# Side-chain substitutions in a minibinder against a short-chain dehydrogenase/reductase

The target was a short-chain dehydrogenase/reductase (SDR) from Eubacteriales: MNERIAIVTGASSGIGREFAKQLGALPGLDAIWLIARRTDRLKAIAKELPIPAVCIPLDLLDRTSAAVFSERLAKAAPDVRYFVHAAGFGKFGTYQDLTTDEIDGMIDLNARASVHLTYAVLPYMQRGSRVLLLGSASAFQPLPEFNLYASTKAFVVHFSRALNVELRPRGISVTAVCPGFVRTEFFEVAKRTKNPETCQHFSPMYEPADVVKKAISDSAKGHDLSILGFTTRFRRFMARVLPAKWVMDTWMKIK

The starting design was a 65-residue minibinder: MDDLRFFFAELRAYLDAFEEHTPSGSSKDTKEVLKDFAEFLKKNAGSFSFDDDDKEFLEFFFKLV

The predicted pose of the binder on its target:
Amino acid sequence: MNERIAIVTGASSGIGREFAKQLGALPGLDAIWLIARRTDRLKAIAKELPIPAVCIPLDLLDRTSAAVFSERLAKAAPDVRYFVHAAGFGKFGTYQDLTTDEIDGMIDLNARASVHLTYAVLPYMQRGSRVLLLGSASAFQPLPEFNLYASTKAFVVHFSRALNVELRPRGISVTAVCPGFVRTEFFEVAKRTKNPETCQHFSPMYEPADVVKKAISDSAKGHDLSILGFTTRFRRFMARVLPAKWVMDTWMKIK
Amino acid sequence: MDDLRFFFAELRAYLDAFEEHTPSGSSKDTKEVLKDFAEFLKKNAGSFSFDDDDKEFLEFFFKLV
Repeated sequence: MNERIAIVTGASSGIGREFAKQLGALPGLDAIWLIARRTDRLKAIAKELPIPAVCIPLDLLDRTSAAVFSERLAKAAPDVRYFVHAAGFGKFGTYQDLTTDEIDGMIDLNARASVHLTYAVLPYMQRGSRVLLLGSASAFQPLPEFNLYASTKAFVVHFSRALNVELRPRGISVTAVCPGFVRTEFFEVAKRTKNPETCQHFSPMYEPADVVKKAISDSAKGHDLSILGFTTRFRRFMARVLPAKWVMDTWMKIK
Repeated sequence: MDDLRFFFAELRAYLDAFEEHTPSGSSKDTKEVLKDFAEFLKKNAGSFSFDDDDKEFLEFFFKLV
């Protein structure tokens, strides 16, 4: 009866684009809603998809965007099988290296939008529906000189894991996707600050396709975390067994 | 394959931090520091809330002691 869809934010690049591609290849979806600022980029990705795409140009930094999104949902009344919030960005540096717009942008896009858009979509989800929120391996410990980004991702991971438990009676899973370094445009954006040499070492580097493949698989199993890579899982393990100060000291030496 | 090389580099960095914050009064080689860390984990295992993702690493370190 209702159209079965996936919804992907940040769909025009990086991990979000890869989610759109892999979800579009799955059976059981009638369409994919692609959300990002740039219409031209959304249309380009839509051409690559094996099922119809609905391009929704929306600036998630705009405080009215959640209301606009809610109105689109109410009008279409879709059966939302997947919701992926992959929109986000990071900036390296201390508070002195960041502009007010960069500070507000990370908080609003990474954290605030993830909450509001997730809550807006839940009334349209059913048993078996899945939420995937883009966290980060940076979420597992405080990170000096990557502080605000890591803090917003810690927020997302906490939110995601708690929501997964809350939604269990409805049969809806929520997975925090927590990649390490991924070969995307993220690092060009993250380095573009007043101090571009703040962080210089990005190893190991993972491919978006592998991150997304594992995330979809982990979500299908009801896992609340998806972490690709032995080394990345090791970093989380160490963050759990060592005092945070020791972990931060290590980070400051290897970054 | 490349992941293992990065893993050992990461392990070295964390072992250096561990040794730095738990000085013994004498220099220890990597094997000794690794055993000290494994014993730290074993001694404190009851204080942690480990999940399935942690199990692989616990097994690795516990084989060292």

The site comprised a largely helical stretch of the target, G229 to I254, and a loop bearing S203, P204 and Y206. Hydrophobic residues, including F230, F234, F237, M238, V241 and W246, lay among arginines and lysines. Below, positions up to 65 belong to the binder and higher ones to the target.

Nothing was measured in a laboratory; every structure and outcome was a computed prediction. Each candidate was made from, and compared with, the best design so far, called the template.

## Helix 2 and the polar rim

The first candidate combined F37->M in helix 2 with F48->L in the following loop, where the phenylalanines had packed against M238 and V241, respectively. Predicted affinity fell. Both replacements kept those partners, though the smaller side chains may have covered them less fully. Elsewhere, D53 lost its salt bridge to R236.

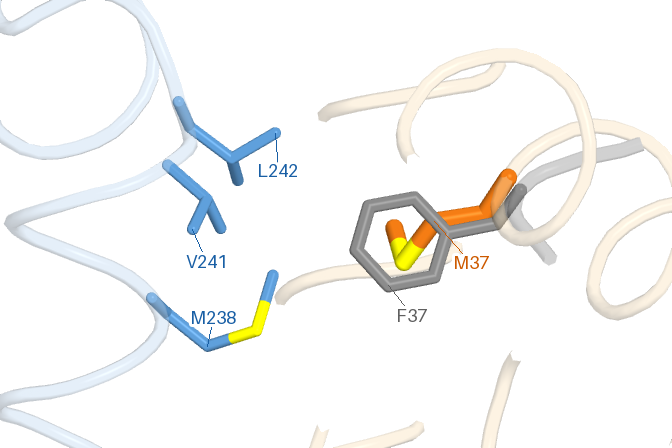
F37->M near target M238, V241 and L242, with the old side chain gray, the new one orange and target residues blue. The close-ups each come from a single predicted structure, whose polar contacts are dashed; the description keeps to bonds found in a majority of the models.

H21->Y, E56->W and F61->Y came next. H21 had rested on W246 and hydrogen-bonded to D249, E56 had met F230 and paired with R233, and F61 had contacted F234 and F237. The candidate was predicted to bind far worse. It could not be placed reliably, so lost charge pairing and a hydroxyl among hydrophobic rings remained only possible causes.

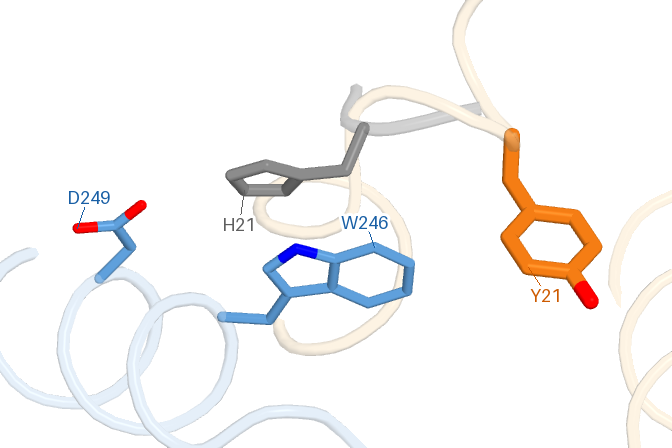
H21->Y laid onto the template's pose, with target W246 and D249.

A17->P, T22->V and D51->S altered a helix 1 alanine grazing W246 and T250, a loop threonine against W246, and a loop aspartate paired with R236. Together they were predicted to be very harmful. P17 reached W246, but V22 made no lasting contact and S51 could not form the salt bridge. Proline, lacking a backbone NH, may also have strained the helix.

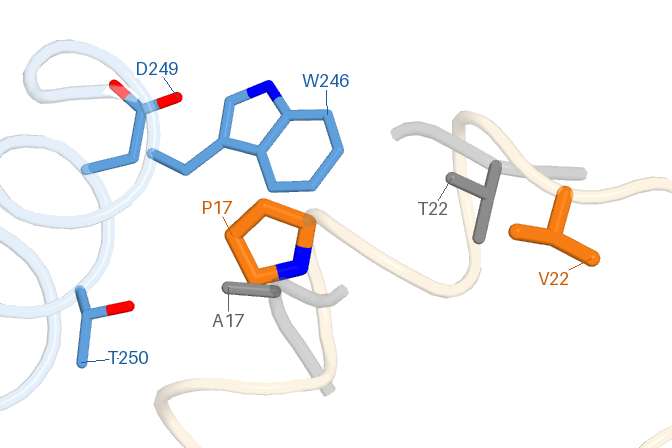
A17->P and T22->V with target W246, D249 and T250.

In helix 3, D54->Y and E56->V replaced acids that had paired with R240 and R233 and leaned on F237 and F230, respectively. Predicted affinity decreased sharply. Y54 only brushed F237, and V56 had no stable partner. Removing two negative charges facing arginines was a plausible cause.

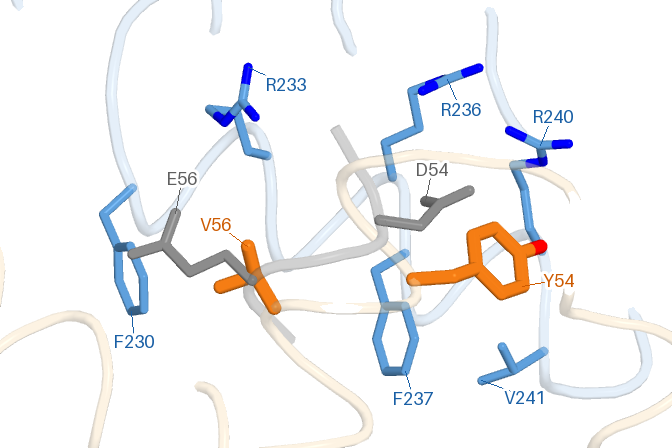
D54->Y and E56->V with target F230, R233, R236, F237, R240 and V241.

## The start of helix 1 and the aromatic core

Another candidate carried D3->Y, F7->M and D51->E. D3 had hydrogen-bonded to Y206, T231 and the F230 backbone, F7 had lain against F230 and F234, and D51 had paired with R236. It came out far behind in the prediction. M7 retained both phenylalanine contacts and E51 reached R161, R236 and R240, but Y3 made none of the aspartate's hydrogen bonds. Their loss may have outweighed the added salt bridges.

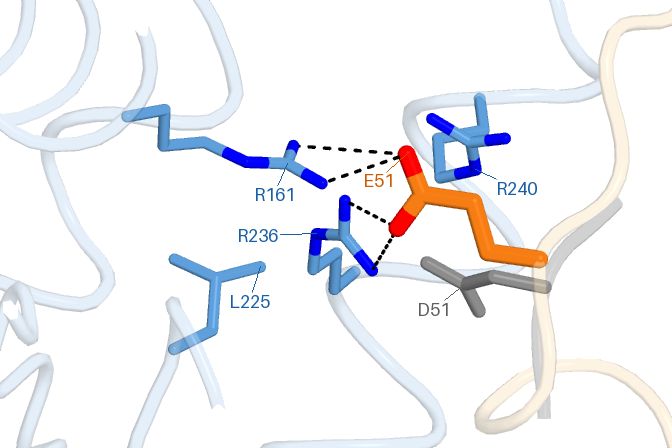
D51->E with target R161, L225, R236 and R240.

D3->Q changed the same hydrogen-bonding residue, alongside F18->Y, at a ring just reaching L242 and W246, and F37->D, at the contact with M238. Predicted affinity fell steeply, and no dependable binding arrangement emerged. A carboxylate against methionine would be a poor match, although its effect was not isolated.

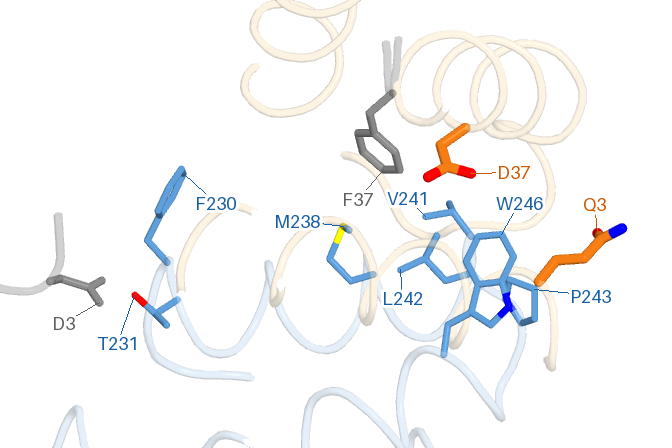
D3->Q and F37->D laid onto the template's pose, with target F230, T231, M238, V241 and W246.

H21->F, S49->Q and E56->V addressed the histidine beside W246 and D249, a loop serine whose backbone bonded to R240, and the partner of R233. This combination was predicted to bind much worse. Q49 preserved the backbone bond and F21 packed against L242 and W246. However, the D249 hydrogen bond and the E56 and E20 salt bridges disappeared, suggesting that hydrophobic contact did not compensate for polar pairing.

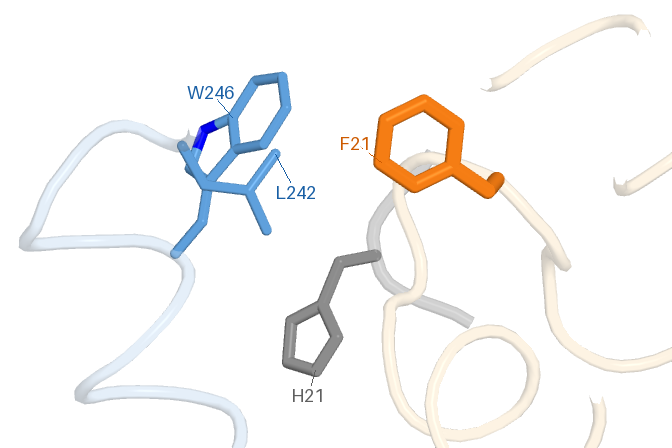
H21->F with target L242 and W246, the template laid onto the new pose.

F7->Y and F61->Y each added a hydroxyl to a ring on F234, with F7 also meeting F230 and F61 meeting F237. The pair was predicted to be severely harmful, and the binder's position became uncertain. Burying a hydroxyl without a hydrogen-bond partner is costly, which could have applied at either position.

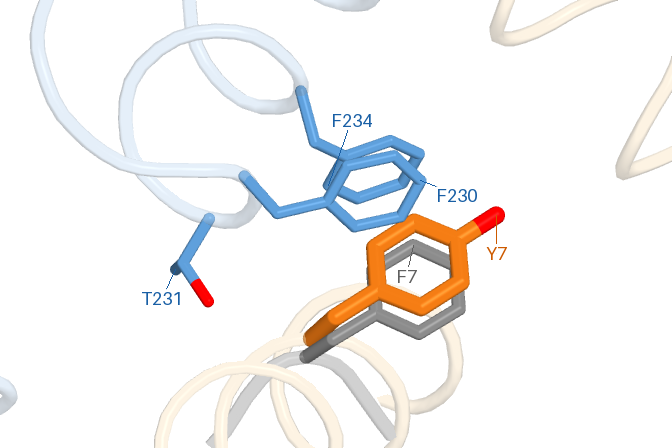
F7->Y with target F230, T231 and F234.

Within helix 1, F7->M replaced the ring on F230 and F234, while A17->D and F18->W changed residues lightly touching W246. Predicted affinity decreased greatly. With no trustworthy complex to inspect, repulsion between D17 and D249 or crowding by W18 could only be conjectured.

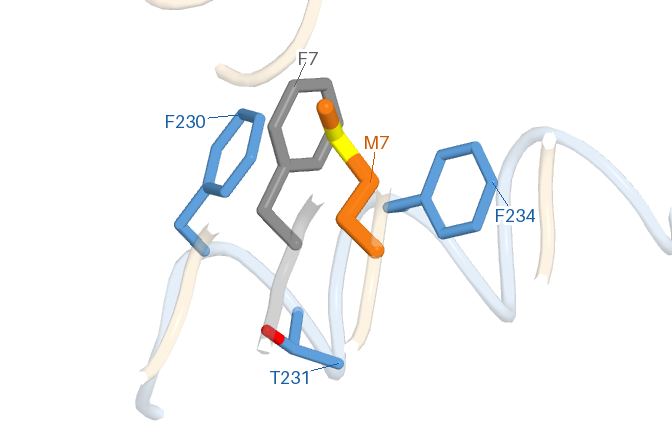
F7->M with target F230, T231 and F234.

## The margins of the hydrophobic patch

A13->V in helix 1 and F40->Y in helix 2 enlarged residues that had skimmed T250 and I254, and V241 and L242, respectively. The candidate came out ahead in the prediction and became the template. V13 remained in slight contact, whereas Y40 hydrogen-bonded to the V241 backbone and packed against L242, as Y14 now did too. This hydroxyl had found a partner, a likely contribution, though neither substitution was tested alone.

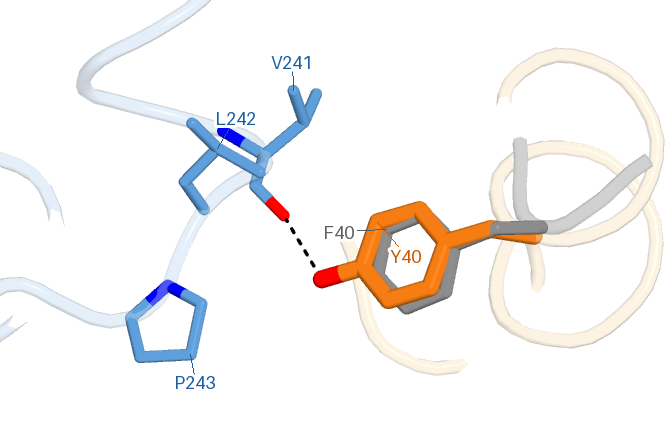
F40->Y with target V241, L242 and P243.

D2->S, F6->H and F37->L involved one residue without a regular partner, one against S203 and P204, and one against M238. They were predicted to be harmless, with no clear gain, and the template stayed. H6 hydrogen-bonded to S203 and met P204 and T231, while L37 kept M238. Largely preserved packing probably explained the tie.

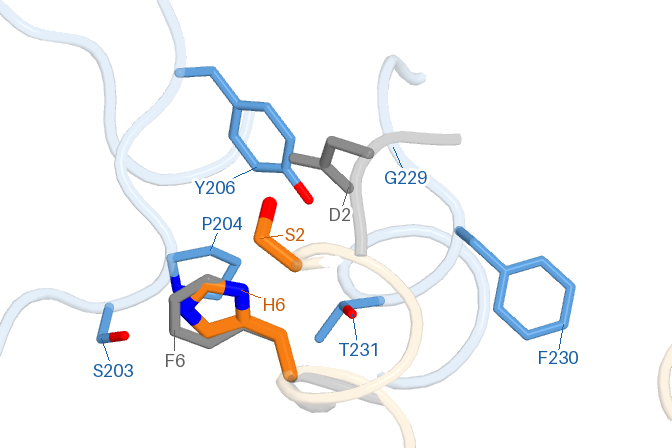
F6->H and D2->S with target S203, P204, Y206, G229, F230 and T231.

M1->Q changed the free N-terminal residue, and E20->K reversed the charge of the partner of K253. Predicted affinity was essentially unchanged, and neither was kept. Neither new residue engaged the target consistently, implying that this salt bridge contributed little.

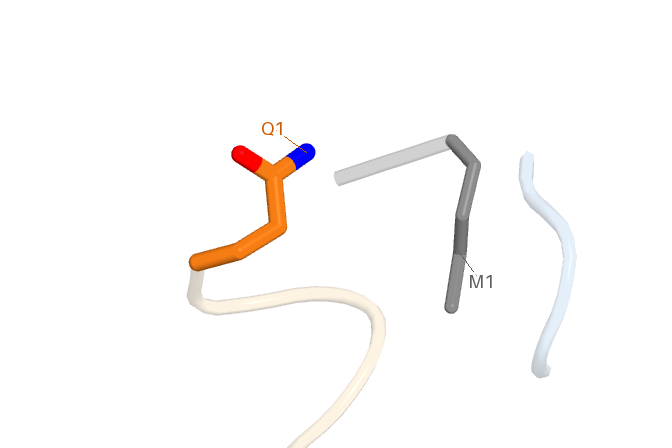
M1->Q with the template laid onto the new pose and no target residue close enough to draw.

V13->K, Y14->R and D53->V replaced a light contact with T250 and I254, a ring on M238 and L242, and a salt bridge to R236. The candidate was predicted to bind far worse and had no well-defined placement. Adding two positive charges and removing an acid probably suited this basic, hydrophobic surface poorly.

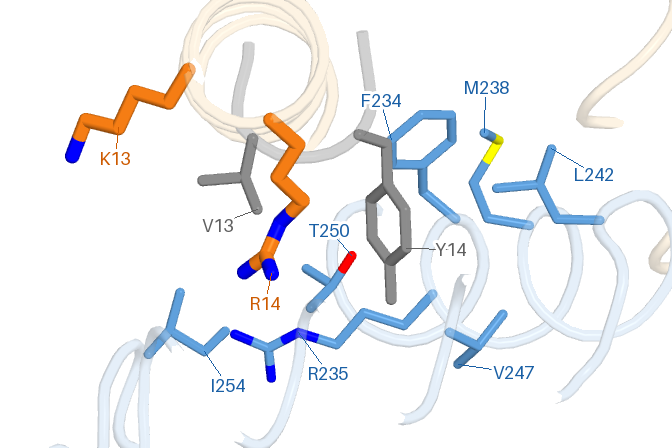
Y14->R and V13->K laid onto the template's pose, with target F234, R235, M238, L242, T250 and I254.

F6->Y and S49->E altered the ring against S203 and P204 and the residue bonded to R240. The prediction put this candidate about level with the template, which was retained. Y6 still met P204, and E49 kept the R240 bond, presumably because it came from the backbone.

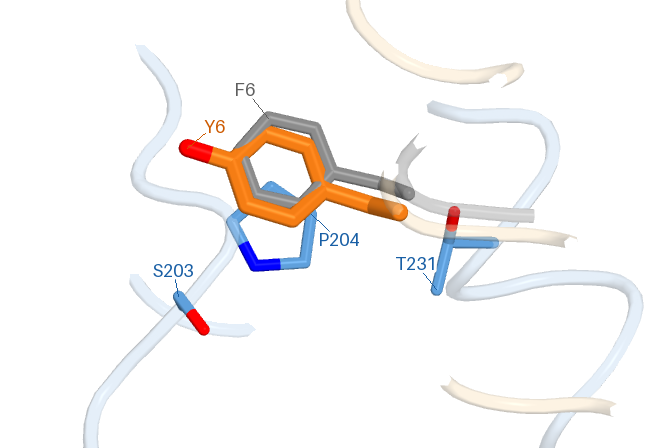
F6->Y with target S203, P204 and T231.

F6->Y, at the same loop contact, was then combined with A17->V, where alanine had grazed T250, and F50->L, where phenylalanine had rested on V241. Predicted affinity rose, and all three entered the template. V17 packed against W246, D249, T250 and K253, and V13 settled against T250 and K253. Y6 kept the old contacts while L50 made only faint ones, so a compact hydrophobic group filling space at position 17 was the likeliest, though unisolated, explanation.

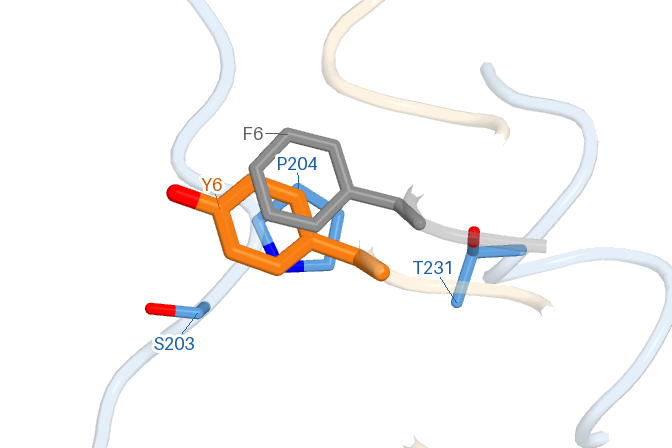
F6->Y with target S203, P204 and T231.

## Contacts around W246, F237 and R240

H21->Q, F37->L and F60->T replaced a histidine now hydrogen-bonded to both W246 and D249, the ring on M238, and a helix 3 residue with no persistent contact. Predicted affinity fell sharply. Q21 and L37 disengaged, T60 met F230, and D2 took over some of D3's bonds, suggesting a shifted binder. L37 had been tolerated earlier, so suspicion fell more on the other substitutions or the combination.

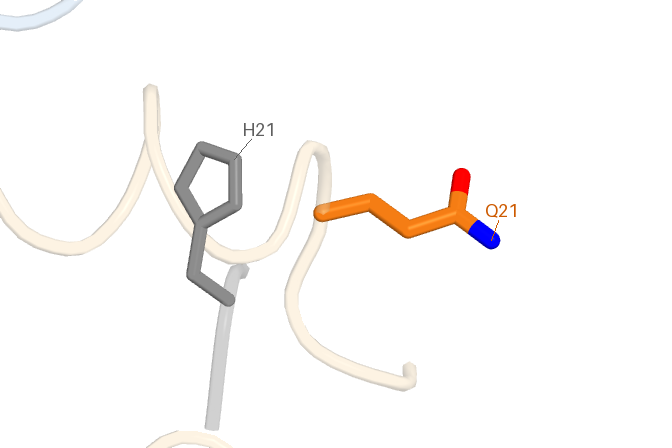
H21->Q with the template laid onto the new pose and no target residue close enough to draw.

L41->V shortened a helix 2 residue on F237 and V241, and D54->E lengthened the acid that met F237 and R240. The candidate came out behind in the prediction. V41 added M238 and E54 paired with both R236 and R240, but positions 54 and 61 left F237 and Y40 lost its bond to V241. The extra salt bridge apparently did not offset the altered fit.

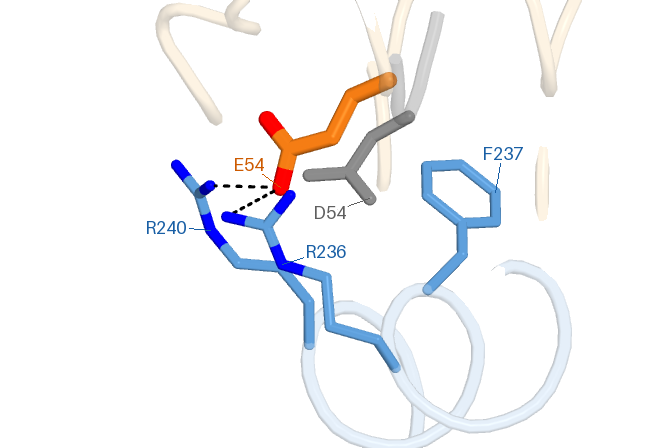
D54->E with target R236, F237 and R240.

E20->D shortened the partner of K253, while L41->M and L58->F changed two leucines on F237, the former also touching V241. The set was predicted to be harmful. D20 scarcely reached K253, M41 lost V241, and F58 stayed on F237. Since losing the K253 pairing had previously been harmless, altered hydrophobic packing seemed the likelier cause.

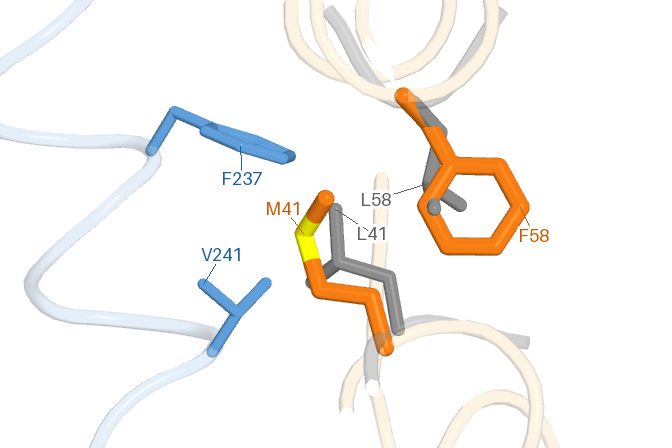
L41->M and L58->F with target F237 and V241.

## What the target wants from a binder

The best design overall carried F6->Y, A13->V, A17->V, F40->Y and F50->L. It was predicted to bind far better than the starting design, with a confidently modelled interface.

Its sequence was: MDDLRYFFAELRVYLDVFEEHTPSGSSKDTKEVLKDFAEYLKKNAGSFSLDDDDKEFLEFFFKLV

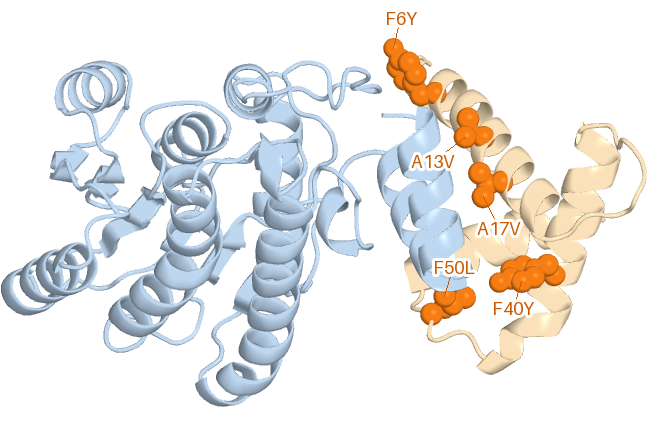
The whole final complex, with the target pale blue, the binder pale orange and side chains differing from the start as orange spheres.

The predictions favored a hydrophobic core, with binder F7, L11, F57, L58 and F61 covering target F230, F234 and F237, and Y14, F37, L41 and F48 covering M238, V241 and L242. At its margins they favored valines at 13 and 17, against T250 and K253, and a tyrosine at 40 bonded to the target backbone. Around the core they favored keeping D3 at Y206 and T231, H21 at W246 and D249, and acids at 51, 54 and 56 facing R236, R240 and R233. Positions 1, 2, 6, 20 and 49 appeared more tolerant.

Because substitutions were always combined, these preferences remained inferences. The predictions argued against hydroxyls or charges in the core, proline within helix 1, removing the acids that faced arginines, and trading a well-fitted contact for an extra salt bridge.